# Tuning a minibinder against phloretin hydrolase

The target is phloretin hydrolase from Bacillota.

Target sequence: MNFRILEEFNYIEGMKKMEKDNQVVSEKNQEKSYNKYLNVEMANPSEETLKLITLGPINSLKATRIENRNDLFKDGYLETETGYCVLENGTAFVACLTKMPDVTTEMFDWWFAWHGLDSLRYQIWNPEDHFEVETLHREKALDSSLSYKERYWNTTHLVTEDIGLGRDVIQINFKNPADLGYEADKIGTNTCGTIVCANCTSENKLNAVMTHFVREIEGGIELRSRFWIGYQIDENKNPVKVLPERVTIPEFAPKSLINHCAKEFAHLAKILPSLFKEEKLNF

Starting binder: MRALLARYRDELEAAKDSGDENADMKGELIYMRFIHEIDDMDVSEEEREEAYDEVDEIMDEIMR

Backbone model:
């Protein structure tokens, strides 16, 4: 048996096993009432967002520095609401503004309370990029005596995704916003509906601080996302650069992240109102 | 250290040999990750600097 025949045989056997495994997962998922959301066509970001990303990186002087993260509480918009860059210290910045019509603060907090319990819930958020999720705190997520915020605050999700940088396993350590040094007394006011924020670490060492700042607007919410790649926030609420001095984040990394962020929240905006109505009590 | 640098070389070679149009991007991400791993190691500054130099040499050998 020559080398080519053996290679073809092994390739065919690998395809057969993969097809069988996918069929078993698909059959189990089809018993779930929200499986139909896998068939929803992936939403596109707004034309304005796509244009801003296509212009290339912003001037780094226009980035909100992590030390100034509480500037999100100021009225109006910051200098950059959508854009990405690599900073002079080698870290990277992402900002993304997503309008989410018909979405409420309650629905957004519910999403983070709910989706970590099942990988299919993570997949319907972004069928292209999201593979698996596991909450390490199922008992909190299932505790009906807790508010939606309390069900995910100070919990950990392990996620598997590929945003175009290769498969990565990310540990998302969700925090009470006060523990990341946010002005938490302003949450639940006209200034800020909620904040979803985390210290994130990854197998690919794209460690970041993540923030999704929600503000209510007429007809829905606006989501003001921020990522500071190369940082973590410590127990004293101080940002710490965790990127080695010899490393500069390559520009394609924040570019991939802003595209992923814009796409997944455009899609979440599309599905969340109906999904919440149908599945609100189905934890 | 020697095991870490051997793994780094193997990963860079796999990325280069894949024929993937994204091979250069993969090489840069691998480089970044291994510099991060070396930075975290409990070794002398001299050993760390030698490792950084070897990482750069291997990158040039395989990816350039």
């Amino acid at each position: 048996m020559n080398f080519r025949i053996l290679e073809e045989f092994n390739y065919i056997e690998g395809m057969k096993k993969m097809e069988k495994d996918n069929q078993v997962v698909s059959e189990k998922n089809q018993e779930k009432s929200y499986n139909k959301y896998l068939n929803v066509e992936m939403a596109n970001p707004s034309e304005e967002t796509l244009k801003l990303i296509t212009l290339g990186p912003i001037n780094s002087l226009k980035a909100t520095r992590i030390e100034n993260r509480n500037d999100l509480f100021k009225d109006g918009y910051l200098e950059t609401e959508t854009g990405y860059c690599v900073l002079e210290n080698g870290t990277a910045f992402v900002a993304c503004l997503t309008k989410m019509p018909d979405v409420t603060t309650e629905m957004f907090d519910w999403w983070f309370a709910w989706h970590g319990l099942d990988s299919l819930r993570y997949q319907i958020w972004n069928p292209e990029d999201h593979f698996e999720v596991e909450t390490l705190h199922r008992e909190k997520a299932l505790d009906s005596s807790l508010s939606y915020k309390e069900r995910y605050w100070n919990t950990t999700h392990l996620v598997t995704e590929d945003i175009g940088l290769g498969r990565d396993v990310i540990q998302i350590n969700f925090k009470n916003p006060a523990d990341l040094g946010y002005e938490a007394d302003k949450i639940g006011t006209n200034t800020c509906g909620t904040i979803v924020c985390a210290n994130c670490t990854s197998e690919n060492k794209l460690n970041a601080v993540m923030t999704h700042f929600v503000r209510e607007i007429e007809g829905g919410i606006e989501l003001r996302s921020r990522f500071w790649i190369g940082y973590q926030i410590d127990e004293n609420k101080n940002p710490v650069k965790v990127l080695p001095e010899r490393v500069t984040i390559p520009e394609f990394a924040p570019k991939s992240l802003i595209n992923h962020c814009a796409k997944e929240f455009a899609h979440l905006a599309k599905i969340l109102p109906s999904l919440f109505k149908e599945e609100k009590l189905n934890f | 250290m020697r095991a870490l640098l051997a793994r780094y070389r193997d990963e860079l070679e796999a990325a280069k040999d894949s024929g993937d149009e994204n091979a250069d991007m993969k090489g840069e991400l691998i480089y970044m990750r291994f510099i991060h791993e070396i930075d975290d190691m409990d070794v002398s500054e001299e050993e760390r600097e030698e490792a950084y130099d070897e990482v750069d040499e291997i990158m040039d050998e395989i990816m350039r």

All structures and binding changes described here come from computation, and none has been checked by measurement.

## Round 1: What does His36Ile do?

Result: His36Ile is predicted to bind better and is carried forward.

On the binder's second helix, His36 rests against the target's Lys205 and Pro244. Isoleucine keeps both partners, though the neighboring Ile35 loses touch with Pro244. A proline ring and the stem of a lysine are largely hydrocarbon, so they probably suit a nonpolar side chain better than a polar imidazole.

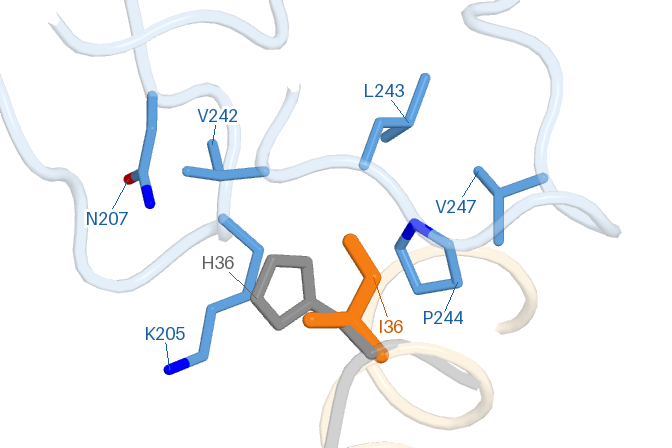
His36Ile near target residues Lys205, Pro244 and Val247, with the old side chain in gray, the new one in orange and the target's residues in blue. These views use one predicted model apiece and draw its polar contacts as dashes; some don't hold up in repeat predictions, and the text doesn't count them.

## Round 2: How does Glu28Met fare?

Result: The calculation rates Glu28Met about level with the parent sequence, which stays as it is.

Glu28, also on helix 2, lies against the target's Phe252. Methionine keeps that contact and adds Pro250. Removing the charge and gaining a nonpolar partner is evidently not enough here.

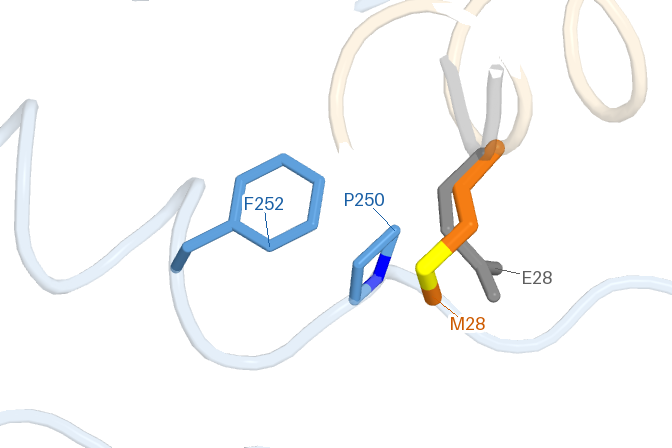
Glu28Met beside the target's Pro250 and Phe252.

## Round 3: What happens with Leu29Gln?

Result: Leu29Gln is a poorer predicted binder and is dropped.

Leu29 on helix 2 meets the target's Leu165 and Phe252. Glutamine touches both and adds a hydrogen bond to the Leu165 backbone. That bond probably fails to repay the cost of pulling a polar amide out of water and placing it between two greasy side chains.

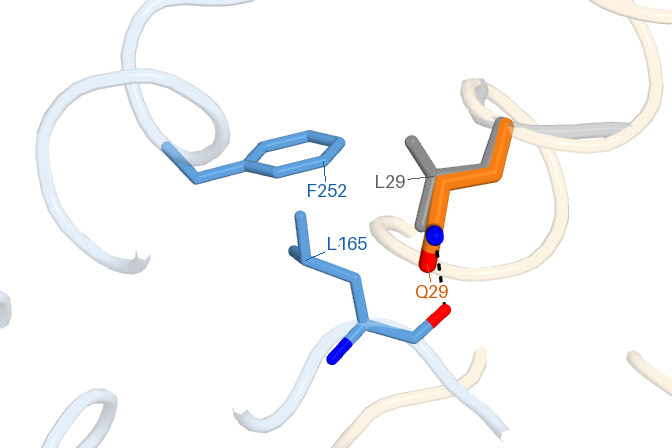
Leu29Gln near the target's Leu165 and Phe252, with the old binder superimposed on the new pose.

## Round 4: What comes of Glu28Phe with Tyr52Leu?

Result: The pair is favored by the calculation, and both mutations enter the parent sequence.

Where Glu28 touched the target's Phe252, Phe28 lies against Val247, Ile249 and Pro250, a nonpolar stretch of loop well suited to an aromatic ring. On helix 3, Leu52 keeps the contact that tyrosine made with the target's Arg246.

The binder also settles differently. Its Asn22 reaches the target's Leu165 and its Asp24 reaches Phe252, while Leu29 leaves those two for Asn204 and Arg33 slips off Lys205. The ring's new contacts are a tempting explanation, but this round cannot divide the credit between the mutations.

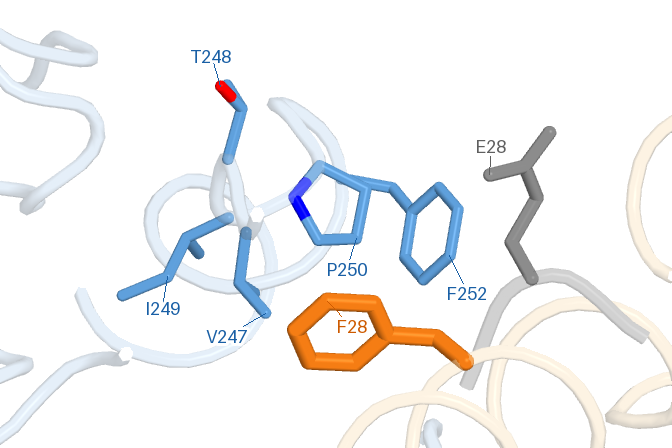
Glu28Phe among the target's Val247, Ile249, Pro250 and Phe252.

## Round 5: How do Met25Leu and Phe28Leu fare together?

Result: This variant is predicted to bind far worse, so neither mutation is kept.

Met25 on helix 2 spans the target's Leu165 and Phe252, but Leu25 touches only Phe252. Leu28 holds on to Pro250 while losing Val247 and Ile249. The binder moves, giving up the Asn22 and Asp24 contacts, and fresh ones from its Leu29, Ile35 and Asp39 do not compensate. Both replacements are hydrophobic, which suggests that reach and shape matter, though either could be responsible.

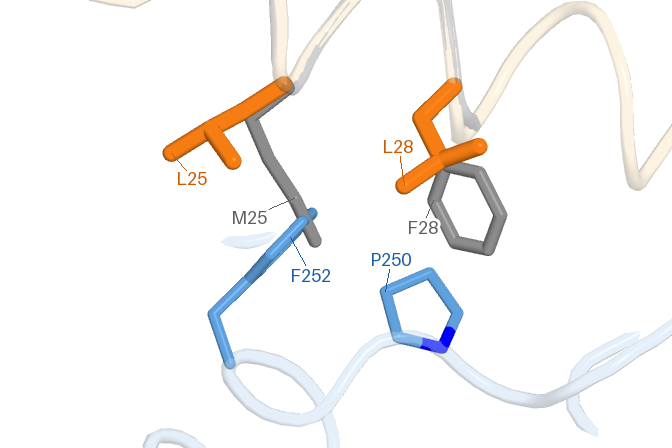
Phe28Leu and Met25Leu near the target's Pro250 and Phe252, with the old binder overlaid on the new pose.

## Round 6: What about Phe28Tyr with Leu52Val?

Result: The calculation disfavors the combination, and the parent sequence stands.

Tyr28 forms a hydrogen bond to the backbone of the target's Thr248 and still meets Pro250, but it loses Val247 and Ile249. Val52 stays against the target's Arg246. As the binder repositions, its Asn22 and Met25 leave Leu165 and its Asp24 leaves Phe252. Satisfying the hydroxyl may draw the ring off its nonpolar seat, although the smaller residue at 52 could also contribute.

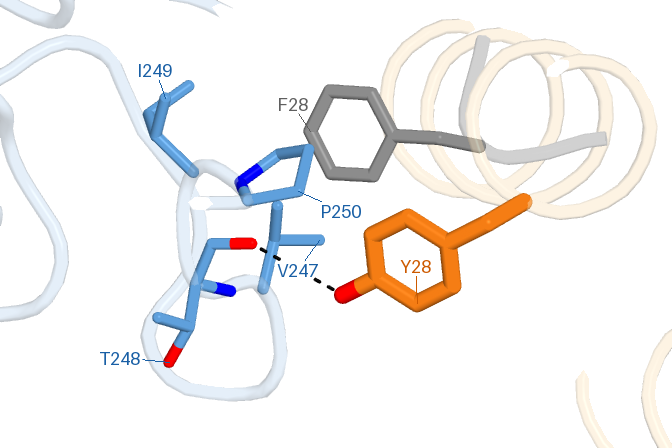
Phe28Tyr alongside the target's Val247, Thr248, Ile249 and Pro250.

## Round 7: What is the effect of Arg33His?

Result: Arg33His gives a better predicted binder and becomes part of the parent sequence.

Arg33 on helix 2 only grazes the target's Asn204. Histidine hydrogen-bonds to the backbone of that residue and sits against both Asn204 and Lys205. Nearby, the binder's Phe28 gains the target's Leu206, and its Met32 gains Lys205. A compact, mostly neutral ring plausibly fits this polar spot better than a long positive side chain next to a lysine.

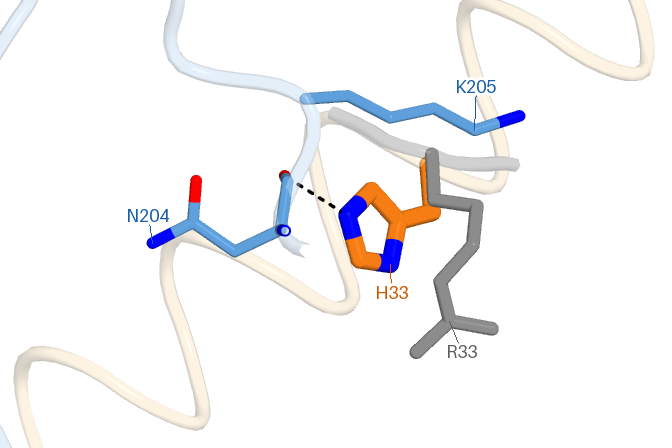
Arg33His next to the target's Asn204 and Lys205.

## Round 8: What do Asp24Leu and Asp39Leu do together?

Result: The double mutation is predicted to be harmful and is set aside.

Both positions are on helix 2. Leu24 touches the target's Phe252, as the aspartate did, and Leu39 turns a marginal contact with Pro244 into a fuller one. Meanwhile, the binder's His33 fits less closely against the target's Asn204. Leucines would seem to suit these nonpolar partners, so the contacts explain the outcome poorly, and neither mutation can be singled out.

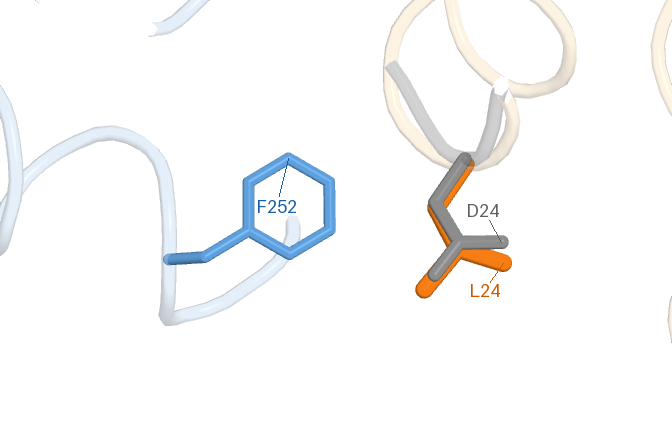
Asp24Leu beside the target's Phe252.

## Round 9: How does Phe28Asp compare?

Result: Phe28Asp is strongly disfavored by the calculation, and phenylalanine stays.

In the parent sequence, Phe28 contacts the target's Leu206, Val247, Ile249 and Pro250. Aspartate retains only Pro250 and picks up Phe252. The binder shifts, again losing its Asn22, Asp24 and Met25 contacts with Leu165 or Phe252. A short, charged side chain probably can neither cover the nonpolar patch nor tolerate burial there.

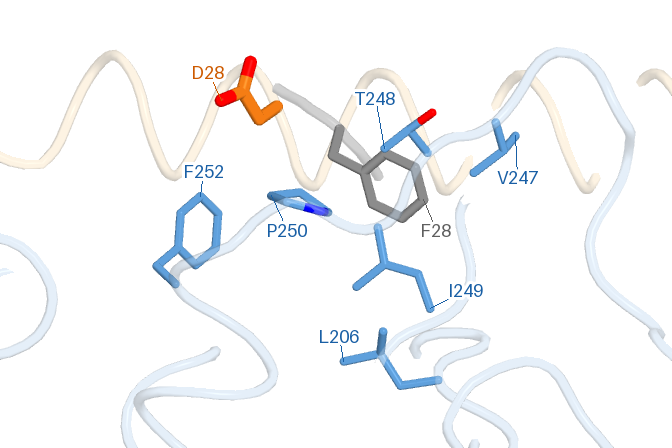
Phe28Asp near the target's Leu206, Val247, Ile249, Pro250 and Phe252.

## Round 10: What happens with Phe28Val?

Result: Valine at 28 makes a much poorer predicted binder and is not adopted.

Val28 reaches the target's Pro250 and Phe252 but misses Leu206, Val247 and Ile249. The binder rearranges, with its Leu29 returning to Leu165 and Phe252 and its Asn22 and Asp24 losing them. Since valine is uncharged, hydrophobicity alone is not sufficient. The position seems to need the breadth of a phenyl ring, which also fits methionine's failure to help earlier.

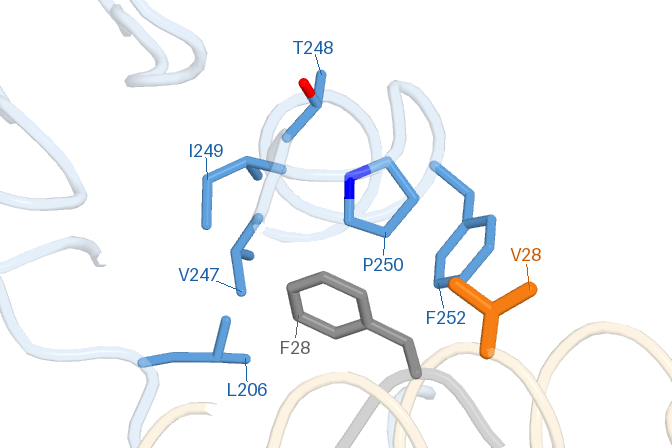
Phe28Val with the target's Leu206, Val247, Ile249, Pro250 and Phe252.

## Round 11: What does Glu49Arg change?

Result: Predicted binding is essentially unchanged by Glu49Arg, so the parent sequence is retained.

Glu49 on helix 3 forms a salt bridge with the target's Arg246, whereas arginine makes only glancing contact. The binder's Asp53 and Asp56 also pair with Arg246, which may explain why reversing one charge matters so little.

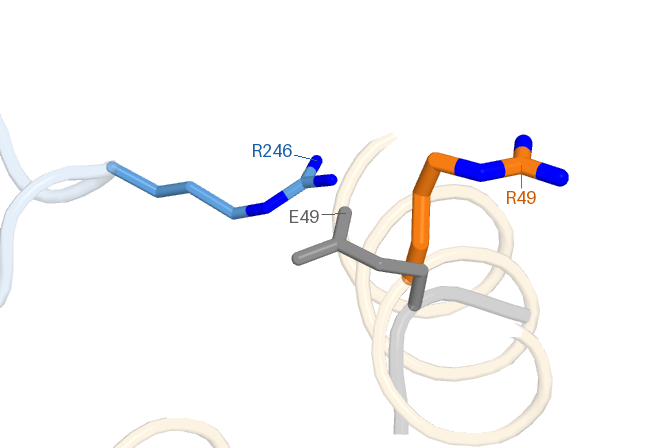
Glu49Arg near the target's Arg246.

## Round 12: How does Tyr31Arg fare?

Result: Tyr31Arg is predicted to be harmless, but it offers no clear gain and is left out.

Tyr31 on helix 2 hydrogen-bonds to the backbone of the target's Arg246 and leans on Val247. Arginine preserves the bond and loses Val247, while the binder's Met32 gains the target's Pro244. A hydrogen-bond donor with enough reach may be all this position needs.

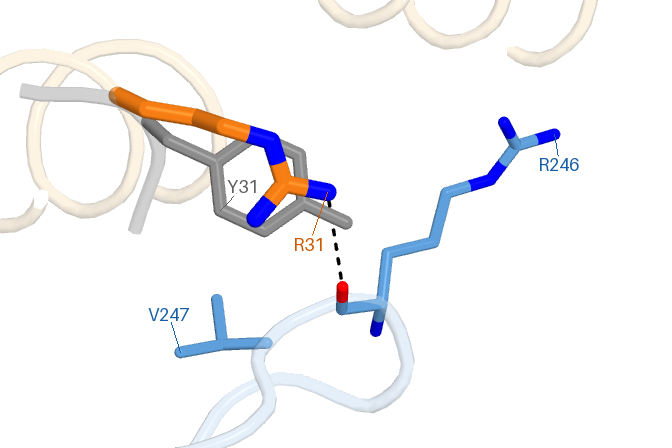
Tyr31Arg beside the target's Arg246 and Val247.

## Round 13: What is the effect of Asp53Glu?

Result: The calculation has no real preference between Asp53Glu and the parent sequence, so aspartate remains.

Asp53 on helix 3 makes a salt bridge to the target's Arg246. Glutamate, one carbon longer, scarcely meets it. The binder's Glu49 and Asp56 presumably supply enough negative charge.

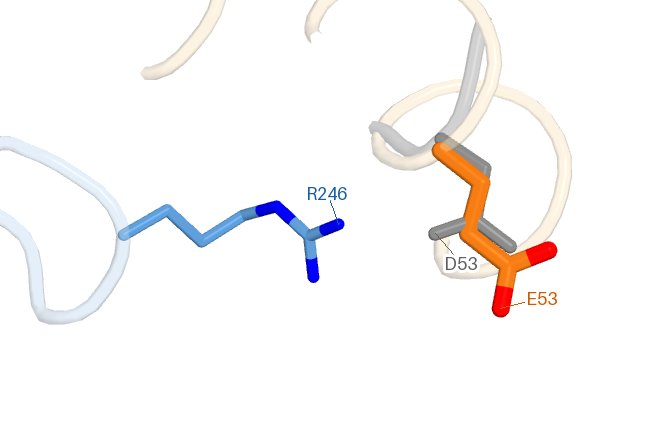
Asp53Glu near the target's Arg246.

## Round 14: What about Glu49Asp?

Result: Glu49Asp is predicted to bind about as well as the parent sequence and is not carried forward.

Shortening this helix 3 side chain reduces its salt bridge with the target's Arg246 to a faint contact. As with arginine at the same position, the loss appears to cost little.

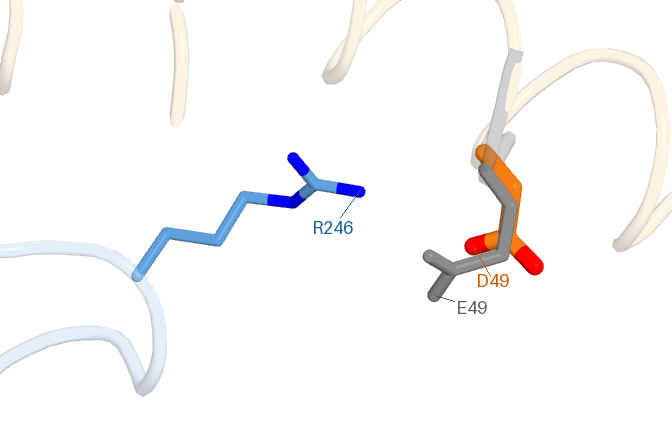
Glu49Asp next to the target's Arg246.

## The resulting design

The best design is the one from round 7, carrying Glu28Phe, Arg33His, His36Ile and Tyr52Leu. It is predicted to bind far better than the starting binder, and its interface is modelled with confidence.

Final binder: MRALLARYRDELEAAKDSGDENADMKGFLIYMHFIIEIDDMDVSEEEREEALDEVDEIMDEIMR

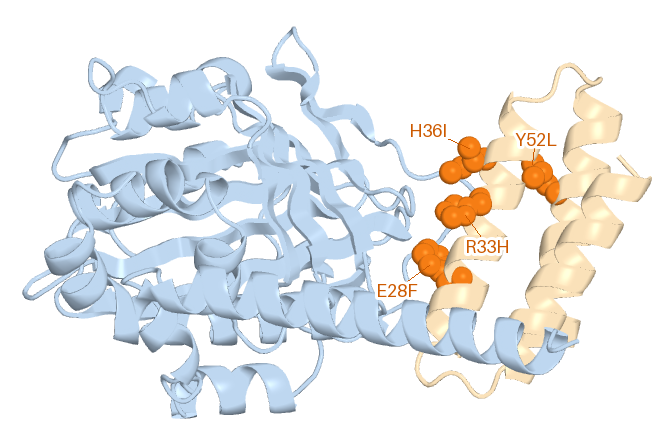
The whole final complex, with the target in pale blue, the binder in pale orange and side chains that differ from the start as orange spheres.

## What this target wants

The predictions favor a binder whose helix 2 lays nonpolar side chains across the target's loops. Position 28 has the clearest preference: phenylalanine, covering the target's Leu206, Val247, Ile249 and Pro250. Isoleucine is favored at 36, against the target's Lys205 and Pro244, and histidine at 33, where it bonds to the Asn204 backbone. The binder's Met25, Leu29, Met32 and Ile35 complete the nonpolar face, although 32 and 35 were never varied.

Around the target's Arg246, the calculations are more forgiving. Binder position 31 accepts tyrosine or arginine as a backbone hydrogen-bond donor. On helix 3, Leu52 and the acidic residues at 49, 53 and 56 surround the arginine, and the salt bridge from either 49 or 53 can be lost with little predicted effect.

The predictions argue against small side chains at 28, whether charged or nonpolar, and against glutamine at 29. The pairs Met25Leu with Phe28Leu, Phe28Tyr with Leu52Val, and Asp24Leu with Asp39Leu are also disfavored. An extra hydrogen bond or a greasier side chain does not guarantee better predicted binding, and the favored designs match each side chain's shape and polarity to the surface it faces.